# Shaping a minibinder against a Ras-related GTP-binding protein

The target is a eukaryotic Ras-related GTP-binding protein, possibly one domain of a longer chain. Its site combines a strand, the neighbouring helices and several loops.

Target sequence: MTFDSLNGDVKPRILLMGLRRSGKSSIQKVVFHKMSPNETLFLESTNKICREDVSSSSFVSFQIWDFPGQIDFFDPTFDYEMIFRGTGALIFVIDSQDDYVEALSRLHLTVTRAYKVNPDIHFEVFIHKVDGLSDDHKIEKQRDIHKRANDDLADTGLERIHLSFYLTSIYDHSIFEAFSKVVQKLIPQLPTLENLLNIFISNSSIEKAFLFDVVSKIYIATDSSPVDMQTYELCCDMIDVVIDISCIYG

Starting sequence of the 69-residue binder: MSEEEKEELEEKELLKQAKKLAKKYPDVDDIPIPIPLPTKNPDEYLIYIFIFKDGKVKLRKYKVKIKKN

Computed backbone of the complex, before any changes:
């Protein structure tokens, strides 16, 4: 018996990739294991593929595969063709505070290899650790990384590949918002869910609403404006209360 | 306990806990929090909406059917 079949009932896979020390593991711990940002300072680099199934009792279903920071595409123990073929989104994490020349080279190699196997993959670039940068520096980093990454694709005839870029930090809401936008691209019912949100807010003078997945705490919002951390924390606490009470009565 | 009585008890306890959370986050205002739950009918969801304002909370409940048009 196989729970992860290749024949089409497999949940969408999200790959989490990036160079060693890019902050990749801390993202997973903060987003899906509710670890505080300060606790992530003691995390060690990932040495093996970590798999997590995010699907129980929710309307959103996906898998997250956290890859080692130093990927060896020639390693025969990893069937990269099978992995990429089942992938809906590939997240590549770049440390914005580091010299990201090597990260950009690795991004290009990764995207090129993945696209060759599966051109339907959504490529998502997290420009990470921006919490210490001024707004002007954030814009400059995004523009530079965007230009260099797209120039690399153009030089190899792959300018048709679309890369999405996000400025992220584990110390504010931006990482949860970026992850939520990635997952939204993988939800086939997204237009229906957005319509549900609009119906429910039409009975009030409310400008913004959220639809949360109760397990992953990933959300869909009625607009893209930033959400403060206290509002997000209240939402998460309320979801936990609803789950606890529903389990008590059956 | 009837399904109606079970539902009323759940709503009462949910509102009680939501009031506690409203006091914990007094600066969060005019924010609805919709929480969808599956029902036994696979094309139907039960949605609780908690509305936080001025340290108070209101609960609204909706059943929504998803169409495949």
């Amino acid at each position: 018996m196989t729970f992860d079949s290749l024949n089409g009932d497999v949940k969408p896979r999200i790959l989490l990739m990036g160079l060693r020390r890019s902050g990749k593991s801390s993202i997973q711990k903060v987003v899906f294991h509710k670890m505080s940002p300060n606790e992530t300072l003691f995390l060690e680099s990932t040495n093996k593929i970590c798999r997590e199934d995010v699907s129980s009792s929710s309307f959103v279903s996906f898998q997250i595969w956290d890859f080692p920071g130093q990927i060896d595409f020639f390693d025969p123990t990893f069937d990269y063709e099978m992995i990429f073929r089942g992938t809906g989104a590939l997240i590549f994490v770049i440390d914005s505070q580091d010299d990201y020349v090597e990260a950009l080279s690795r991004l290009h190699l990764t995207v090129t290899r993945a696209y060759k196997v599966n051109p339907d993959i959504h490529f998502e670039v997290f420009i990470h650790k921006v919490d210490g940068l001024s707004d002007d520096h954030k814009i400059e980093k995004q523009r530079d990384i965007h230009k260099r990454a797209n120039d690399d694709l153009a030089d190899t005839g792959l300018e048709r590949i679309h890369l999405s870029f996000y400025l992220t930090s584990i110390y504010d809401h931006s990482i949860f918002e970026a992850f939520s936008k990635v997952v939204q691209k993988l939800i086939p019912q997204l237009p229906t869910l957005e319509n549900l949100l609009n119906i429910f807010i039409s009975n009030s003078s409310i400008e913004k609403a959220f639809l949360f997945d109760v397990v992953s705490k990933i959300y869909i919002a009625t607009d893209s404006s930033p959400v403060d951390m206290q509002t997000y924390e209240l939402c998460c606490d309320m979801i936990d209360v609803v789950i606890d009470i529903s389990c008590i009565y059956g | 306990m009837s399904e109606e009585e079970k539902e009323e008890l759940e709503e009462k306890e949910l509102l009680k806990q939501a009031k506690k959370l409203a006091k914990k986050y007094p600066d969060v205002d005019d924010i609805p929090i919709p929480i969808p739950l599956p029902t036994k009918n696979p094309d139907e969801y039960l949605i609780y909406i908690f509305i936080f304002k001025d340290g108070k909370v209101k609960l609204r409940k909706y059943k929504v059917k998803i169409k495949k048009n």

The site's strand runs from target K208 to F212, with F200 and I201 in a helix before it and a largely nonpolar helical face between Q230 and Y249. The loops include target S56 to F59 and S204 to E207.

All structures and binding outcomes here are computational estimates, and none has been measured. Each variant is built on, and compared with, the best design so far, called the current lead. Swaps are always in the binder.

## 1. I33->L + F52->L

I33 lies in the binder's first strand and F52 in its second. The starting design cannot be placed reliably on the target, so neither has known partners. With leucine at both, the predicted effect is neutral. The placement remains uncertain, and the start stays the current lead.

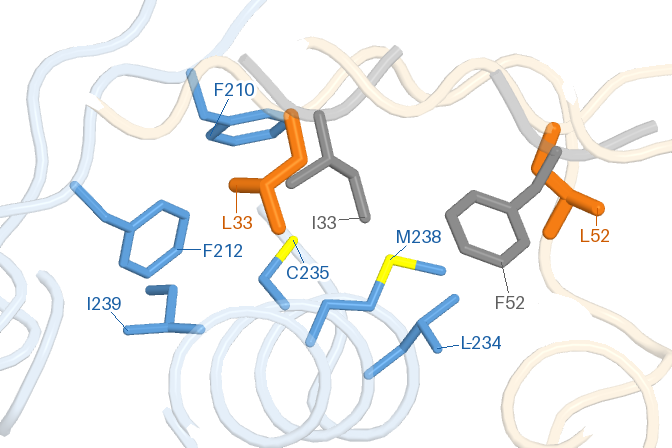
I33->L + F52->L near target F210, F212, L234 and M238, with old side chains in gray, new ones in orange and target residues in blue. Here and below, any dashes link polar atoms that lie close in one sampled model; the discussion ignores those that don't recur across predictions.

## 2. I33->L

Here the first-strand swap comes alone, moving a branch point in a side chain with no assigned contacts. The modelled interface is essentially unchanged. The binder still has no dependable position, so the swap is dropped.

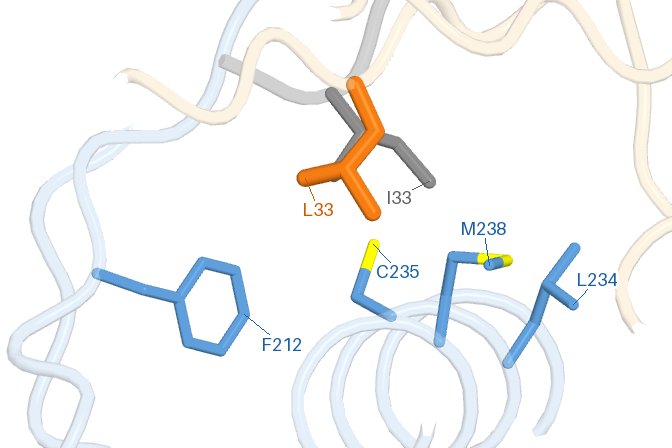
I33->L beside target F212, L234, C235 and M238.

## 3. Y45->P

Y45, in the second strand and without known partners, gives up its aromatic ring and backbone NH. The predicted effect is negligible. Proline often disturbs a strand, but with both designs poorly placed we learn little, and tyrosine stays.

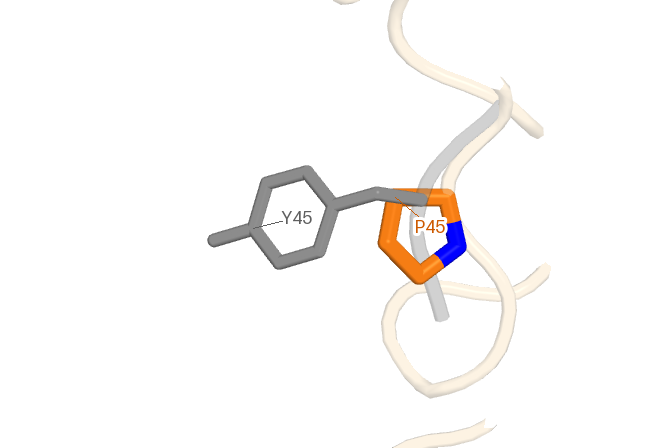
Y45->P, with no target residue near enough to be drawn.

## 4. L9->Y

L9 sits early in the binder's helix, with no established contact. Putting tyrosine there leaves the modelled interface much as it was. The larger ring does not settle the binder onto the target and is not retained.

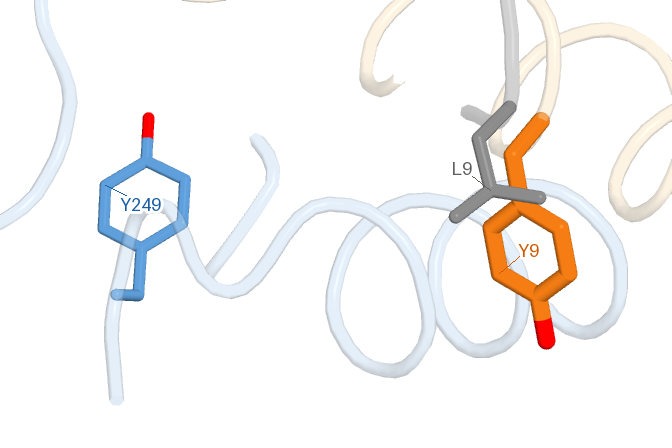
L9->Y next to target Y249.

## 5. I31->V

This swap shortens a first-strand residue, also without known partners, by one carbon. The predicted effect is again neutral. Both side chains suit a strand, the docking stays ambiguous, and the current lead stands.

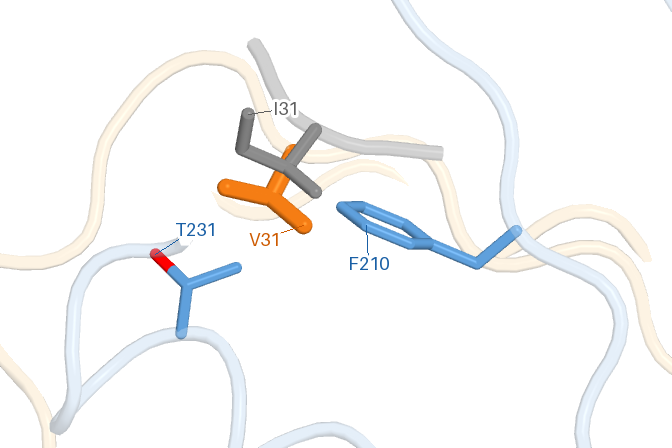
I31->V near target F210 and T231.

## 6. I66->S

I66, in the binder's C-terminal loop, has no assigned contact and becomes small and polar. No appreciable change follows in the modelled interface. There is still no trustworthy arrangement to interpret, and isoleucine remains.

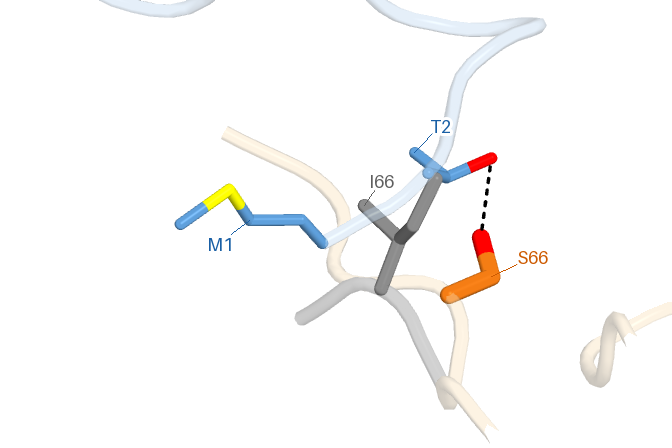
I66->S with target M1 and T2.

## 7. L21->I + D30->G

Helical L21 becomes beta-branched, while D30 in the first strand loses its acidic side chain. Neither has a defined partner. Together their predicted effect is about nil, the placement stays unresolved, and neither is kept.

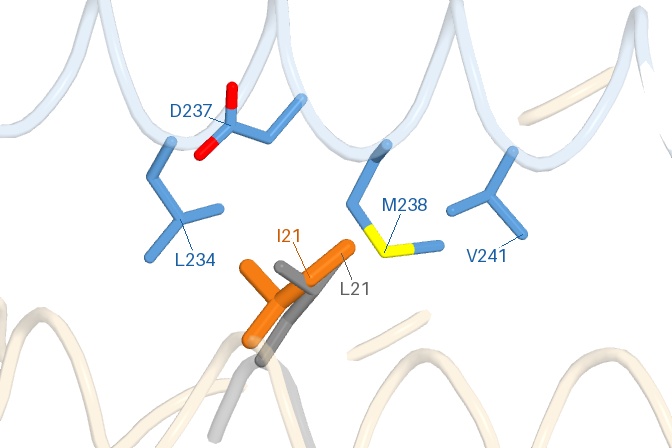
L21->I beside target L234, D237, M238 and V241.

## 8. P34->G

P34 sits in the middle of the first strand, with no contacts we can assign. With glycine there, the modelled interface improves, and this variant becomes the current lead.

The binder now takes a defined position, with G34 making backbone hydrogen bonds to target F210 and F212. The chains are pairing strand to strand. Proline has no amide hydrogen to donate, so it probably obstructed this pairing. Whether glycine's small size also matters is unclear, since no other replacement is tried here.

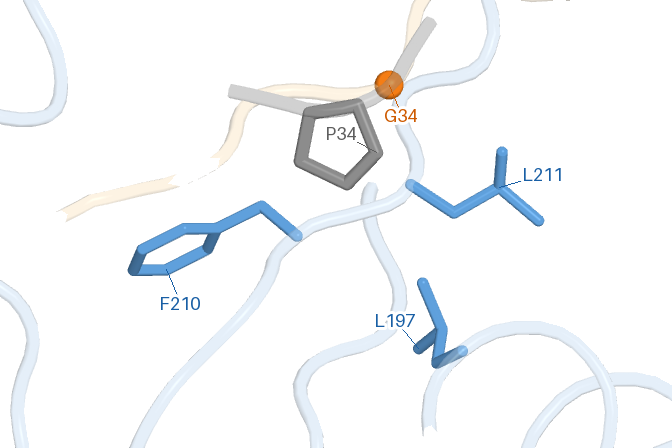
P34->G with target L197, F210 and L211.

## 9. K53->R

In the current lead, K53 of the second strand hydrogen-bonds to target S205. Arginine keeps the positive charge, and the predicted effect is neutral. R53 only grazes target I206 and no longer bonds to S205, which suggests that bond contributes little. Lysine stays.

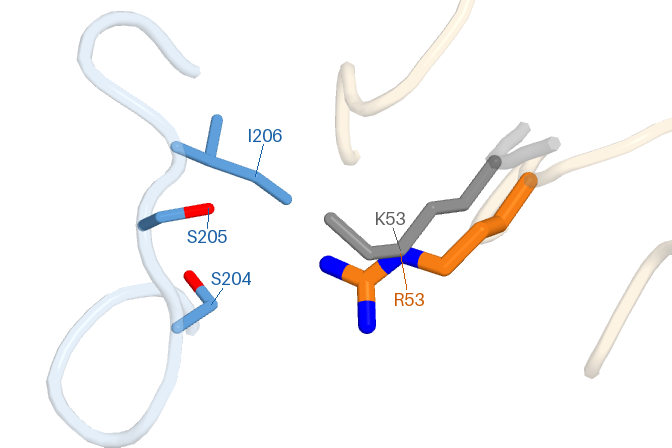
K53->R near target S204, S205 and I206.

## 10. P32->L + Y45->H

P32, in the first strand, rests against target I201, I206 and A209 and makes a backbone hydrogen bond with F210. Y45 lies against target S58 and F59 and bonds to the backbone of S58. The modelled interface improves greatly, and both swaps enter the current lead.

L32 nestles among target F200, I206 and A209, and its backbone now bonds to K208 as well as F210. H45 keeps only the contact with target F59. Binder I31 reaches target K208, and binder I51 and K53 meet target I206, while binder I33, F52 and I66 lose their contacts with target L234, M238 and L193, respectively.

Leucine plausibly does two jobs, supplying an NH to extend the strand pairing and a nonpolar side chain for a nonpolar pocket. Since the swaps arrive together, however, this variant cannot divide the credit.

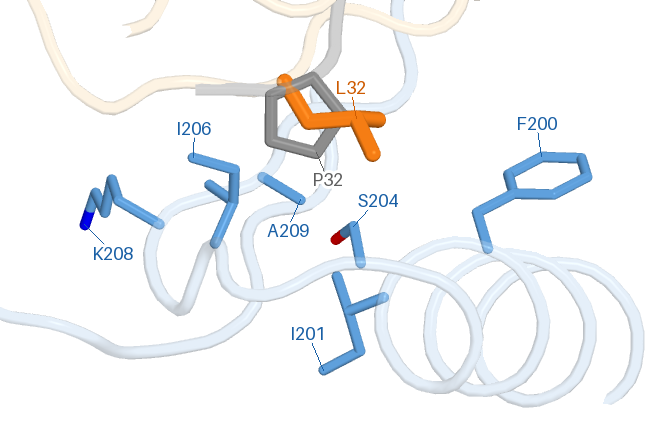
P32->L among target F200, I201, I206, K208 and A209.

## 11. L32->E + R60->Y

L32 occupies the pocket of target F200, I206 and A209 while pairing with K208 and F210. R60, in the binder's third strand, hydrogen-bonds to the backbone of target N203. The predicted effect is strongly negative, and the pair is rejected.

The binder can no longer be placed with confidence. Burying a carboxylate among nonpolar groups is a likely cause, although losing the arginine's bond could contribute.

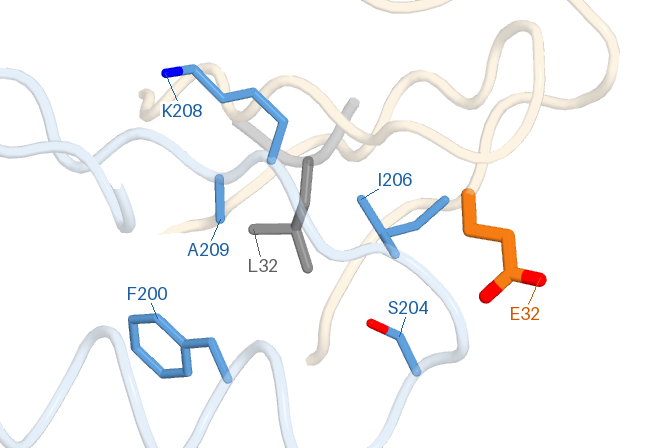
L32->E with target F200, I206, K208 and A209.

## 12. L21->N + I33->Y

From the binder's helix, L21 leans on target D237 and M238. From its first strand, I33 touches target F212 and C235. With asparagine and tyrosine in their places, the modelled interface deteriorates sharply, so the current lead is unchanged.

No reliable docking survives. Asparagine offers less nonpolar surface to the target's methionine, and tyrosine may be too bulky beside the paired strands. Either or both could be responsible.

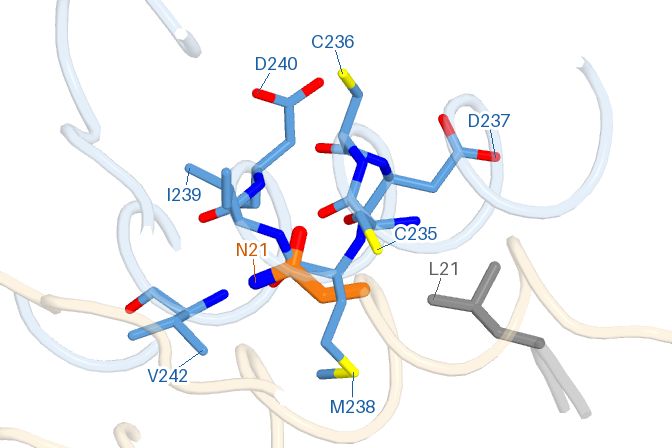
L21->N near target C235, D237, M238 and I239.

## 13. L32->R

This time L32 changes alone, in its pocket of target F200, I206 and A209. Arginine has a large negative predicted effect and is discarded.

The defined position is lost, as it was in the glutamate variant. Arginine still has a backbone NH, so that donor is evidently not enough. The pocket appears to want a nonpolar side chain and to suit neither charge.

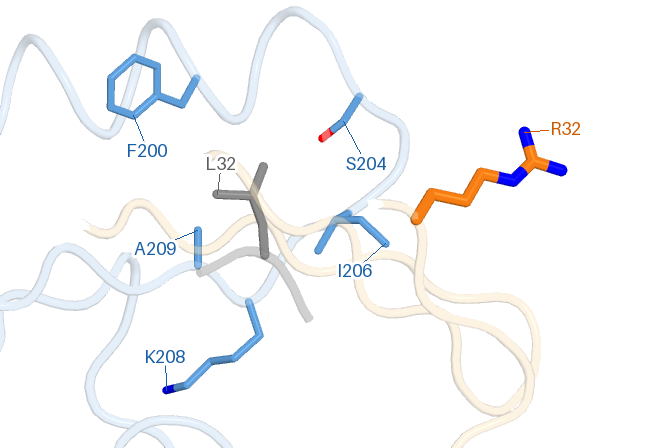
L32->R with target F200, S204, I206 and A209.

## 14. L14->P + F50->P

Helical L14 contacts target V241, V242 and I245, and F50 in the second strand covers target M238 and V242. When both become proline, the modelled interface deteriorates severely. Neither swap is carried forward.

The binder's location becomes uncertain. Prolines here remove hydrophobic bulk and may also distort the helix and the sheet, and we cannot separate these effects.

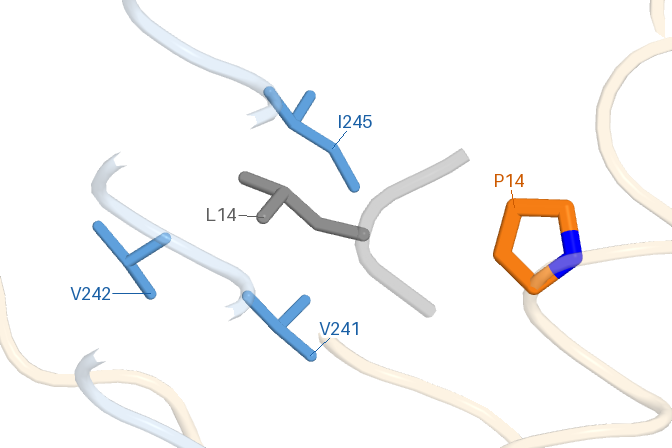
L14->P beside target V241, V242 and I245.

## 15. K53->I + N69->Q

K53 now lies against target I206, while N69, at the binder's C terminus, has no consistent partner. The predicted effect is positive, and the variant takes over as the current lead.

I53 rests on target S205, and Q69 reaches target P188. Binder I31 loses its contact with target K208, but binder D30 now meets target E207 and pairs with its backbone, despite bringing like charges close. Isoleucine favours strands and might help the paired region lengthen, while glutamine has more reach than asparagine. Neither swap is tested alone.

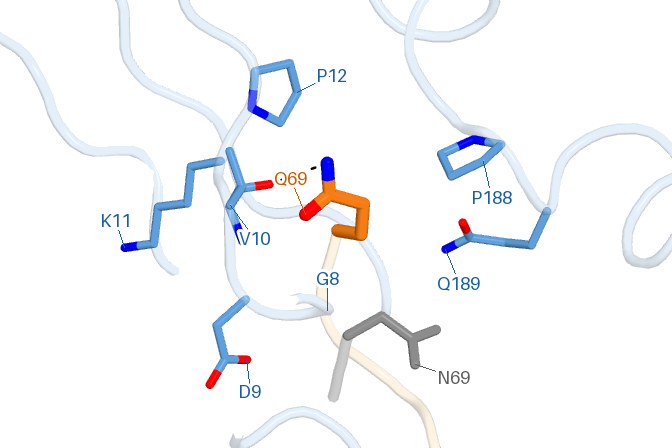
N69->Q near target D9, P12, P188 and Q189.

## 16. L14->Q + I53->P

L14 spans target V241, V242 and I245, and I53 touches target S205. With glutamine and proline, the modelled interface holds roughly steady, and the current lead is retained.

Q14 keeps only target I245, and P53 just brushes target S205 and I206. Binder D30, I31 and I33 gain contacts with target S205, T231 and M238, while binder L37, P38 and H45 lose theirs with target V242, S57 and S58. These shifts may offset one another. Both positions seem fairly tolerant, and glutamine, unlike proline, fits comfortably in a helix.

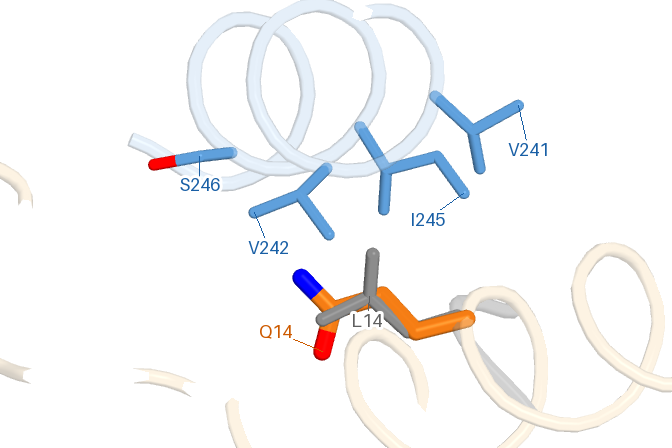
L14->Q beside target V241, V242, I245 and S246.

## 17. F50->S

The ring of F50 lies over target M238 and V242. Cutting it back to serine has a strongly negative predicted effect, so phenylalanine stays.

This single swap leaves the binder without a credible placement. The ring probably seals the nonpolar face of the target's helix, and it may support the binder's own core too. Its loss could also account for much of the result in variant 14.

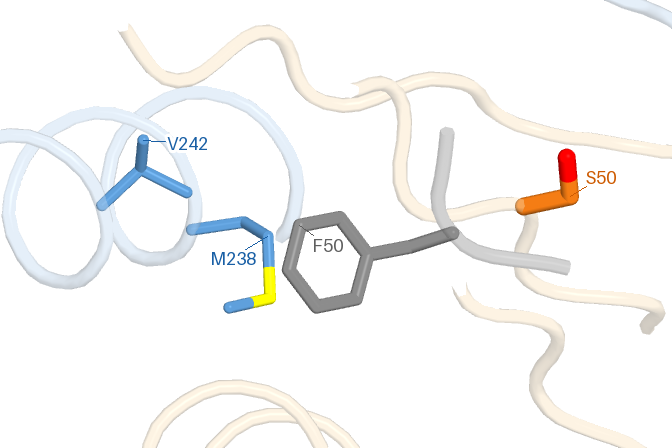
F50->S facing target M238 and V242.

## 18. L32->P + Q69->N

Both positions return to their starting residues. In the current lead, L32 contacts target I201, I206 and A209 and pairs with K208 and F210, while Q69 touches target P188. The modelled interface deteriorates substantially, and the reversions are not kept.

P32 retains target I206, A209 and the F210 bond, but loses I201 and the bond to K208. N69 still reaches target P188 and adds P12. Binder D30 stops pairing with target E207, and binder L14 and Y25 lose target V241 and Q230. New contacts from binder I31, I33 and F52 to the target's helix evidently do not compensate. Proline's missing NH is the likelier cause, since the strand pairing shortens, though the swap at 69 cannot be excluded.

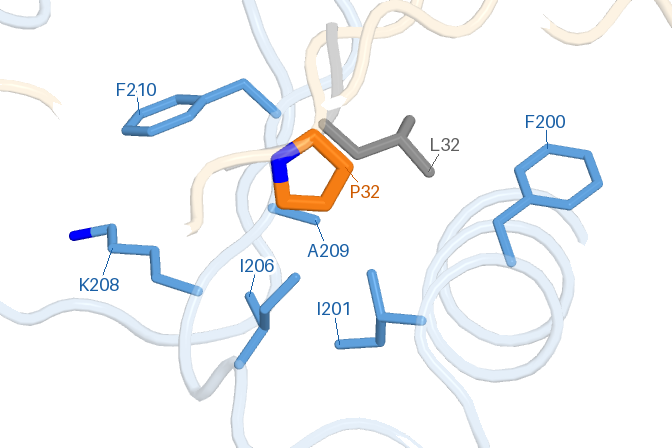
L32->P among target F200, I201, I206, K208, A209 and F210.

## What this target wants

The best design is variant 15, carrying P32->L + P34->G + Y45->H + K53->I + N69->Q. Its modelled interface is confident and far better than that of the start.

Final sequence: MSEEEKEELEEKELLKQAKKLAKKYPDVDDILIGIPLPTKNPDEHLIYIFIFIDGKVKLRKYKVKIKKQ

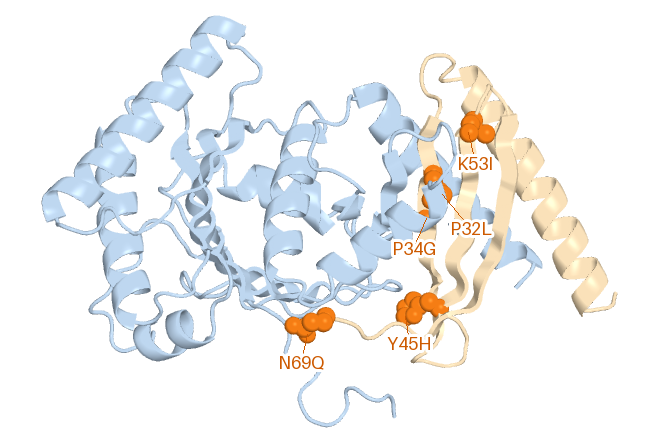
The final complex, with the target pale blue, the binder pale orange and side chains that differ from the start as orange spheres.

Above all, the predictions favour a binder strand whose backbone, at positions 30, 32 and 34, pairs with target E207, K208, F210 and F212. Position 34 works with glycine. Position 32 appears to need both a free NH and a nonpolar side chain, such as leucine, for the pocket around target I201, I206 and A209.

They also favour hydrophobic cover for the target's helix. Binder F50 over target M238 and V242 has the most direct support. Binder L21, I33, I35 and F52 add to that cover, though their individual contributions are unresolved. At the rim, binder K24 and Y25 make a salt bridge and a hydrogen bond with target D237, neither tested by a swap. Binder positions 14 and 53 look more forgiving.

The predictions argue against proline at binder positions 32 and 34, a charge at 32 and a small polar residue at 50. More tentatively, they disfavour combining a polar residue at 21 with a bulky ring at 33.